The starting design was a helical minibinder of 72 residues, modelled against a putative acetyltransferase from Bdellovibrio.

Target sequence: MKVENRLNDKFVLAIPGAGEGVLSYRRGRNNALDLYSTVVPEAARGQNLGDKLVRAALDFAKQEGVKVIPTCPYVAHWFSKHPEESGMLL

Starting binder sequence: SLSARDVAQVAVEVEPPLAEFEEMVRDYLGGDRRAKEELRRLLREQIRDNPGLTAGERRSIEEYIAVIERLL

The two are predicted to dock like this:
């Protein structure tokens, strides 16, 4: 399954029969990705969709040469568990 | 750092595995009984105030409440 980036709006991961996980973003200062909302459908929980969505956002930020802002509490928590990626924080 | 409201938001919107939720409660709200009680209250309000919750969503929230009660 592949995360789609709907530019300047959201990362979407569709799970057949289970709906879509969504990580919403907007551009912040220094053109950083402000990751402000993560929602995973009930039927897809347990499939680690939140991790997949954050990693897709980080891959995109790296391609763009920009940082991220962990406005969403889940994203902030994700970074606390993955200190190796802390260099991506604005 | 995450507040009780932040942890409640994650529980409801992301539904992390129970072990991860417990970790969040310990890491962010450990040593703060009032914050843990507030988290429990917020999750109870989700069940009460959202009649459109699926059975699976309700069950998940009830499991999170049980985790909080063990940590109080």
């Amino acid at each position: 399954m592949k995360v789609e980036n709907r530019l300047n709006d959201k990362f979407v991961l569709a799970i057949p029969g289970a709906g879509e996980g969504v990580l919403s973003y907007r551009r912040g200062r220094n053109n950083a990705l402000d990751l402000y909302s993560t929602v995973v459908p009930e039927a897809a929980r347990g499939q680690n969709l939140g991790d997949k969505l954050v990693r897709a956002a980080l891959d995109f930020a790296k391609q763009e040469g920009v940082k991220v802002i962990p406005t969403c509490p889940y994203v902030a928590h994700w970074f606390s568990k993955h200190p190796e990626e802390s260099g991506m924080l604005l | 750092s995450l507040s009780a409201r932040d942890v409640a938001q994650v529980a409801v919107e992301v539904e992390p595995p129970l072990a991860e939720f417990e970790e969040m409660v310990r890491d962010y709200l450990g040593g703060d009984r009032r914050a843990k009680e507030e988290l429990r209250r917020l999750l109870r309000e989700q069940i009460r105030d959202n009649p459109g919750l699926t059975a699976g969503e309700r069950r998940s929230i009830e499991e999170y409440i049980a985790v909080i009660e063990r940590l109080l």

The binder's first helix lay across the target's Pro73, Tyr74 and Thr38, and its Glu13 made a backbone-to-backbone hydrogen bond with the target's Val40. The following loop met the target's Arg45, the second helix faced the target's His77, Ser80 and Lys81, and the fourth helix reached the target's Glu42. All structures and outcomes here were computed rather than measured, with each mutation's effect inferred from a predicted interface.

The first candidate, Q9F in the first helix, gave a large predicted loss. The binder's Gln9 had rested against the target's Pro73, whereas the mutant could not be placed reliably on the target. The aromatic ring may have been too bulky for this spot.

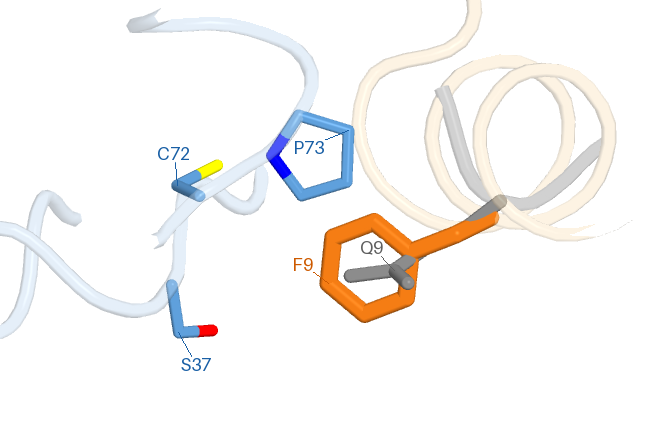
Q9F is shown near the target's Ser37, Cys72 and Pro73, with the old side chain gray, the new one orange and target residues blue. Throughout, dashed lines are the polar contacts of just the one model drawn; some don't hold up in repeat predictions, and the text doesn't count them.

E23K, in the second helix, was predicted to weaken binding. Glu23 had formed a salt bridge with the target's Lys81, but the lysine found no lasting partner. Since the binder's Glu20 took over the bridge, the likelier cost was a positive charge placed near Lys81.

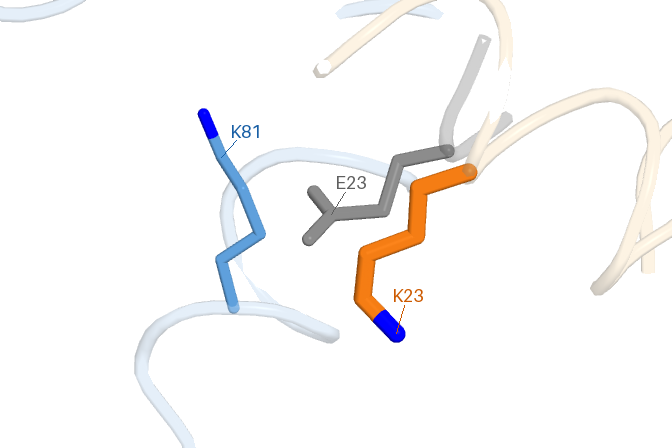
E23K is shown with the target's Lys81.

With M24L, in the same helix, predicted affinity fell sharply. Met24 had lain against the target's His77, and with leucine no dependable complex emerged. Both side chains are hydrophobic, so methionine's reach and flexibility may have mattered.

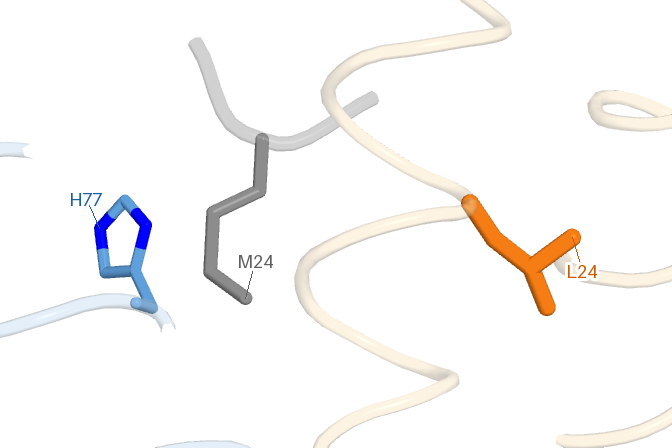
M24L is overlaid on the earlier design's pose beside the target's His77.

E15D, in the loop after the first helix, brought a predicted gain. Aspartate kept glutamate's packing and salt bridge with the target's Arg45 and also settled against the target's Glu42. The shorter side chain apparently fitted well enough to outweigh the closeness of two negative charges. This candidate became the current lead.

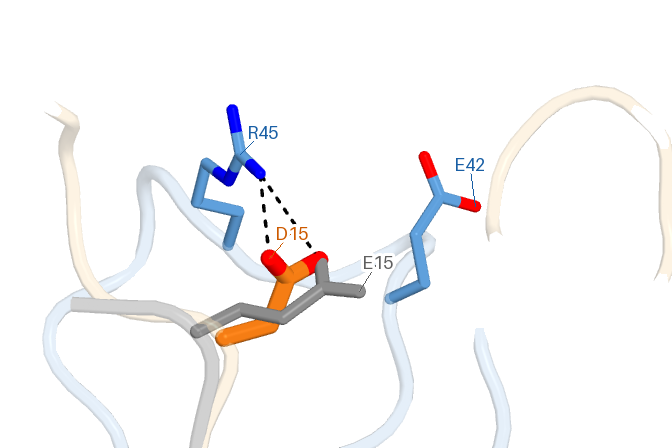
E15D is shown with the target's Glu42 and Arg45.

V14G, at the end of the first helix, was predicted to bind far more weakly. In the current lead, Val14 nestled against the target's Thr38, Val40 and Tyr74, but with glycine the binder's placement became uncertain. Removing the side chain probably emptied that site and may also have loosened the helix.

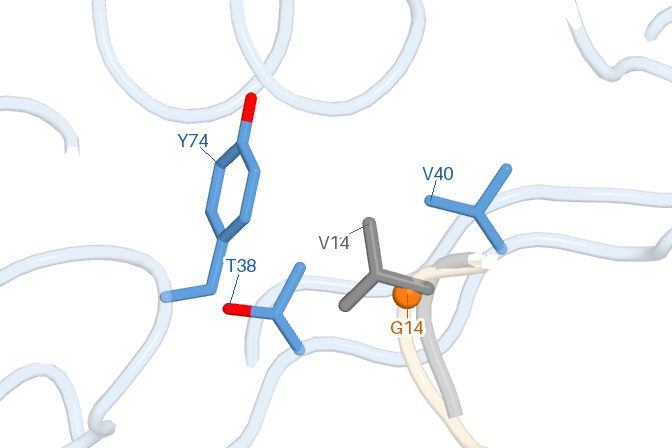
V14G is shown with the target's Thr38, Val40 and Tyr74.

A large predicted loss followed M24T. Like leucine, threonine left no trustworthy binding mode, which suggested again that a shorter, branched side chain could not replace methionine against the target's His77.

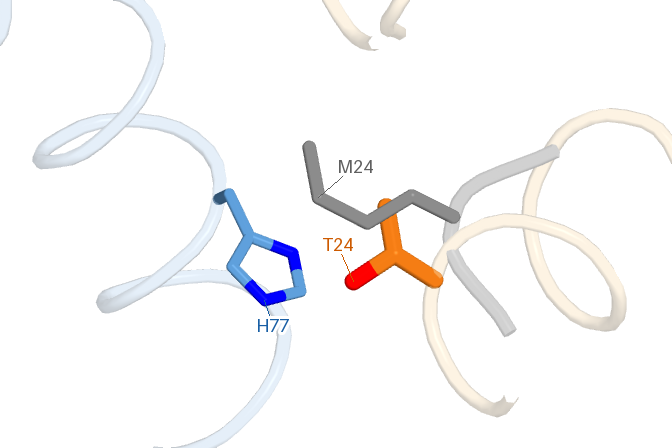
M24T is shown beside the target's His77.

G56E, in the fourth helix, lowered predicted affinity. Glycine and glutamate alike only grazed the target's Glu42. Charge repulsion was plausible, but the contacts offered no clear explanation.

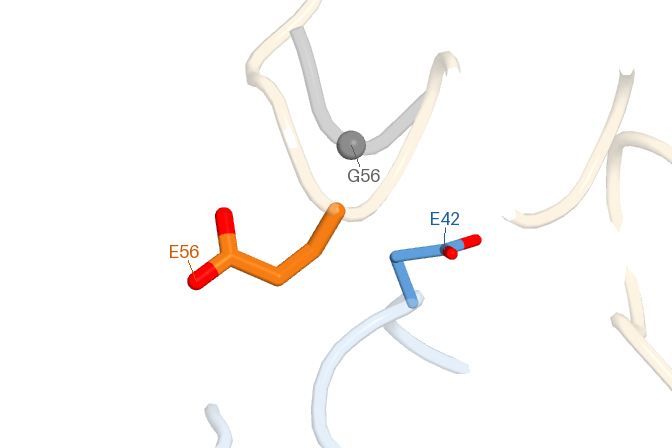
G56E is shown with the target's Glu42.

E23D left predicted binding about the same and was not kept. The shorter aspartate scarcely reached the target's Lys81, so glutamate's salt bridge appeared dispensable, at least while the position stayed negative.

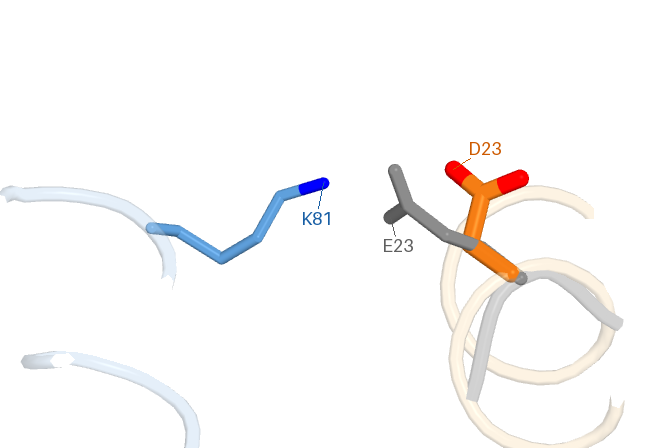
E23D is shown beside the target's Lys81.

V14T was predicted to strengthen binding. Threonine met the target's Thr38, Val40 and Tyr74 just as valine had, so the contacts alone did not account for the gain. It resembles valine in shape but carries a hydroxyl, which may have suited this partly polar site. V14T joined E15D in the current lead.

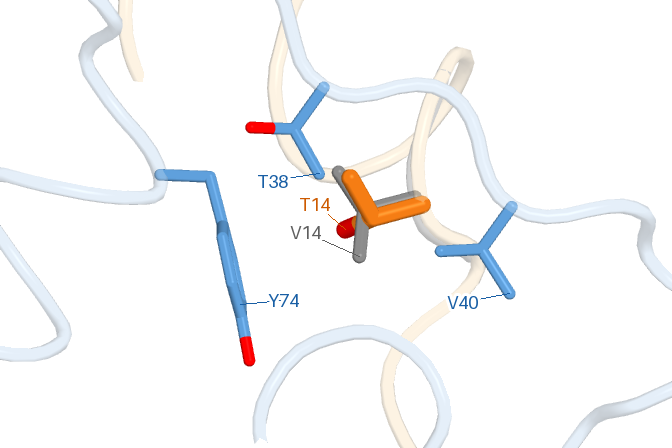
V14T is shown with the target's Thr38, Val40 and Tyr74.

Predicted affinity fell steeply with P16F, in the loop between the first two helices. Pro16 had only brushed the target's Arg45, while phenylalanine lay against the target's Tyr74 and His77. The new contacts presumably could not make up for the added bulk or the loss of proline's restraint on the loop.

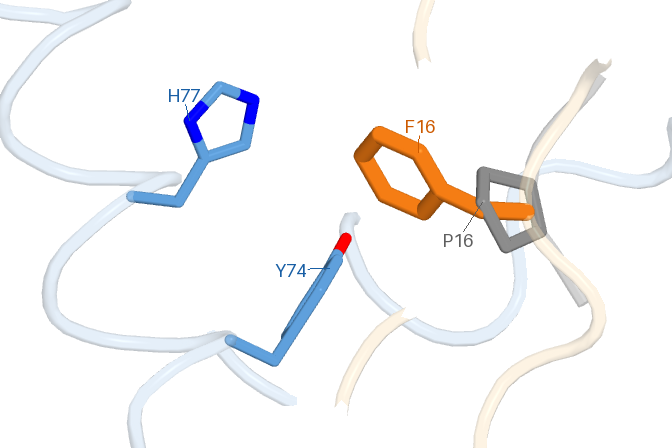
P16F is shown with the target's Tyr74 and His77.

E20F, in the second helix, produced a large predicted loss. Glu20's hydrogen bond to the target's His77 gave way to packing against that residue and Tyr74. The binder's Glu23 now hydrogen-bonded to His77 and ceded its salt bridge with the target's Lys81 to the binder's Asp27, while the binder's Asp15 lost a backbone hydrogen bond to the target's Arg45. The ring seemed to have upset a wider polar network.

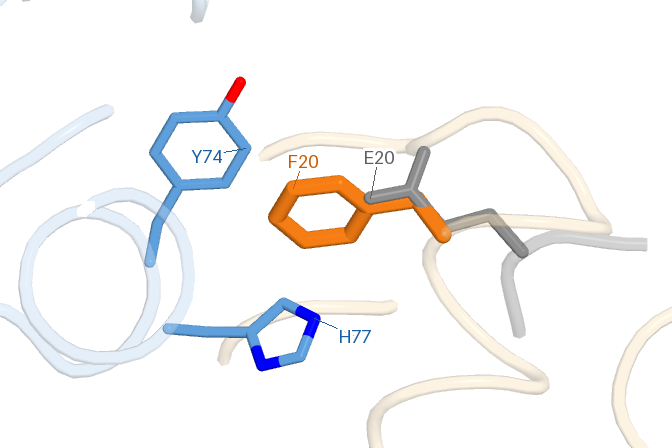
E20F is shown with the target's Tyr74 and His77.

The D15N candidate was predicted to bind more tightly. Asparagine gave up the salt bridge and backbone hydrogen bond to the target's Arg45, but it hydrogen-bonded to the backbone of the target's Val40 and fitted against Pro41, Glu42 and Arg45. Elsewhere, the binder's Leu2 left the target's Pro73, and the binder's Tyr64 lost a hydrogen bond to Arg45. A neutral amide can donate a hydrogen bond and escapes repulsion from Glu42, which probably outweighed these losses. The current lead now carried Thr14 and Asn15.

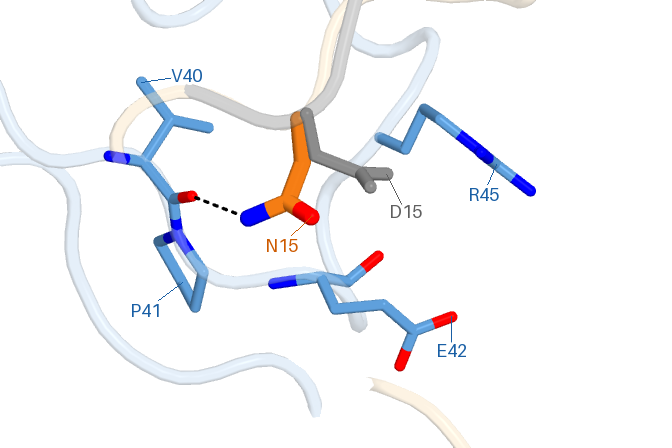
D15N is shown with the target's Val40, Pro41, Glu42 and Arg45.

Y64F, in the fourth helix, made little difference to predicted affinity. Either ring only skimmed the target's Arg45, so the hydroxyl seemed unnecessary. The binder's Asn15 and Pro16 gained backbone hydrogen bonds to Arg45, and its Leu2 returned to the target's Pro73, without net benefit. The current lead stood.

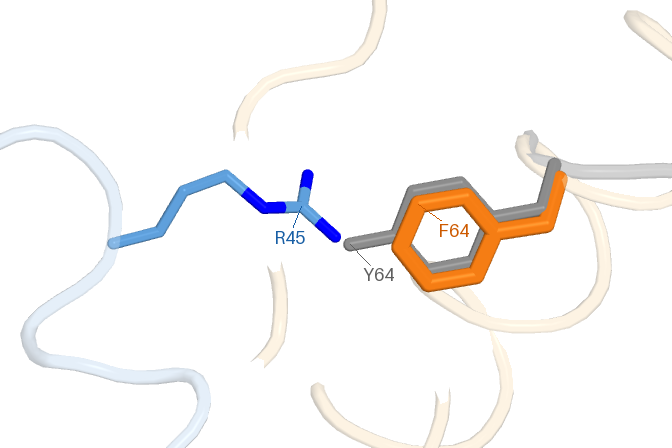
Y64F is shown beside the target's Arg45.

Predicted binding held steady with Q9V, which was not carried forward. Valine made only glancing contact with the target's Pro73, where glutamine had packed. Set beside Q9F, this suggested that the position tolerated reduced contact better than extra bulk.

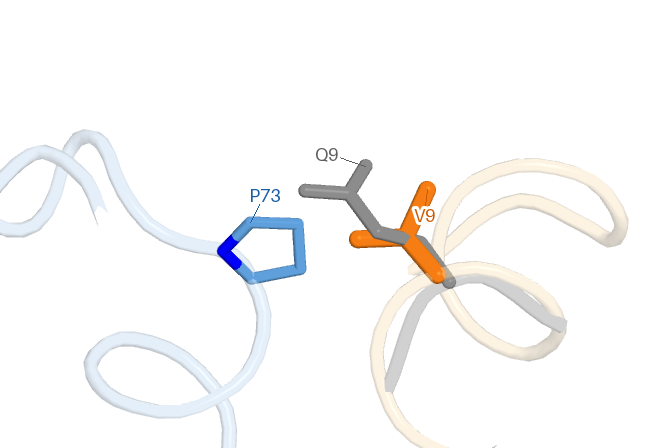
Q9V is shown with the target's Pro73.

T14S was predicted to be roughly neutral. Serine stayed against the target's Tyr74 and exchanged packing against Thr38 and Val40 for a hydrogen bond to the Thr38 backbone, while the binder's Leu2 regained the target's Pro73. These changes may have cancelled out, and threonine was retained.

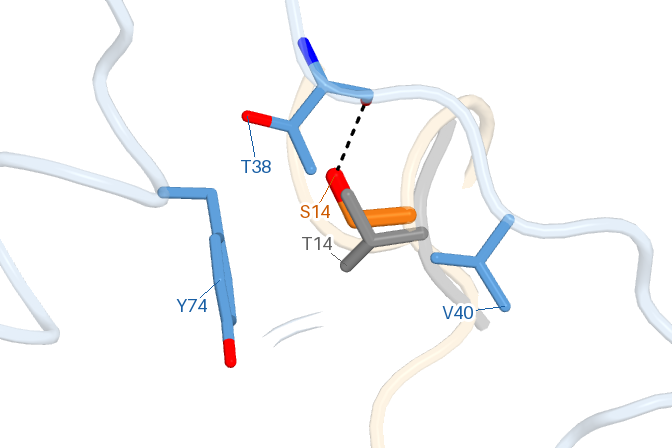
T14S is shown with the target's Thr38, Val40 and Tyr74.

With N15K came a predicted loss. Lysine reproduced asparagine's contacts with the target's Val40, Pro41, Glu42 and Arg45, but the binder's Thr14 slipped off Val40 and its Glu63 lost a salt bridge to Arg45. New contacts from the binder's Leu2, Ser60 and Tyr64, to the target's Pro73, Glu42 and Arg45 respectively, did not compensate. A long, positive side chain near Arg45 may have disturbed the surrounding fit.

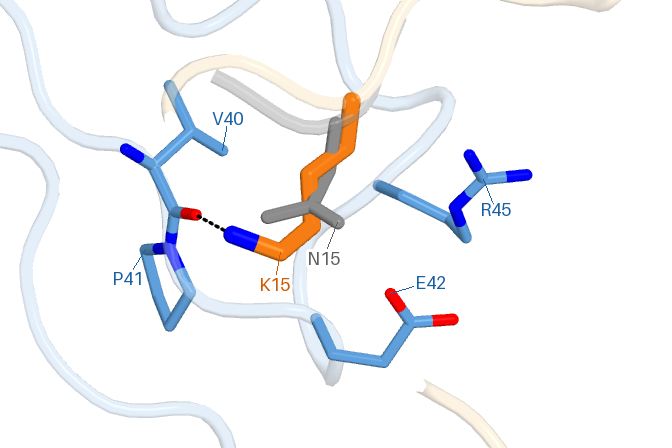
N15K is shown with the target's Val40, Pro41, Glu42 and Arg45.

D6M, in the first helix, was predicted to weaken binding. Methionine rested on the target's Pro73 as aspartate had, but the binder's Glu20 lost its hydrogen bond to the target's His77. That may have contributed, though the link between the two sites was unclear.

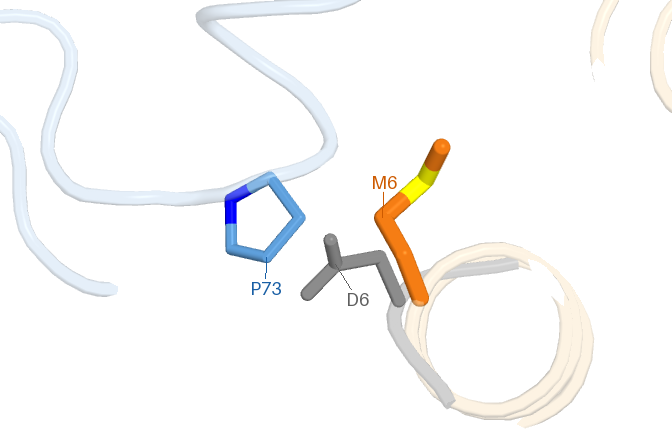
D6M is shown beside the target's Pro73.

G52D, in the loop before the fourth helix, left predicted affinity essentially unchanged and was not adopted. Neither residue engaged the target consistently, and renewed contact between the binder's Leu2 and the target's Pro73 brought no evident advantage.

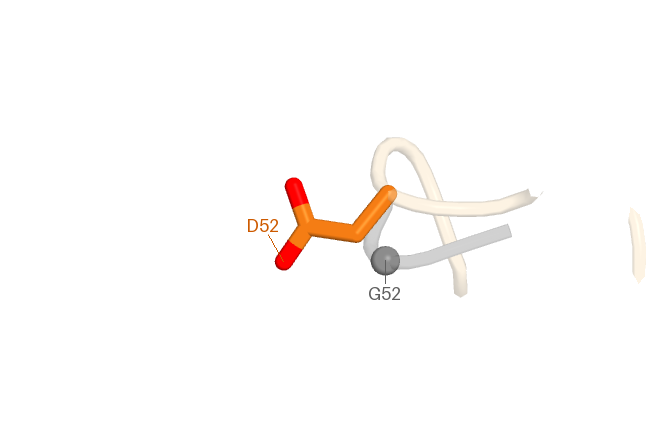
G52D is shown with no target residue near enough to be drawn.

The best design overall was the one reached through D15N. It differed from the starting design by V14T and E15N and was predicted to bind far more tightly, through a confidently modelled interface.

Final binder sequence: SLSARDVAQVAVETNPPLAEFEEMVRDYLGGDRRAKEELRRLLREQIRDNPGLTAGERRSIEEYIAVIERLL

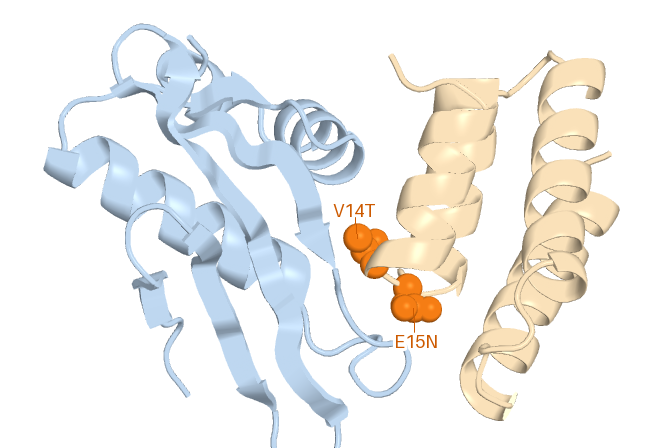
The final complex is shown with the target pale blue, the binder pale orange and the side chains changed from the start as orange spheres.

For this target, the predictions favored compact, neutral, polar side chains where the binder's first helix turned into a loop. Position 14 did best with threonine or serine beside the target's Thr38 and Tyr74, and position 15 with asparagine hydrogen-bonded to the backbone of the target's Val40. On one side, the binder's Asp6, Gln9 and Val10 covered the target's Pro73. On the other, its polar Glu20, flexible Met24 and aromatic Tyr28 surrounded the target's His77, although Val10 and Tyr28 were never varied. The binder's Ser60 and Glu63, also untested, supplied polar partners for the target's Arg45, and either acid served at binder position 23.

The predictions disfavored phenylalanine at binder positions 9, 16 and 20, glycine at 14, shorter branched residues at 24, lysine at 15 or 23, methionine at 6 and glutamate at 56. Overall, they rewarded a close fit of size and hydrogen bonding more than added hydrophobic bulk.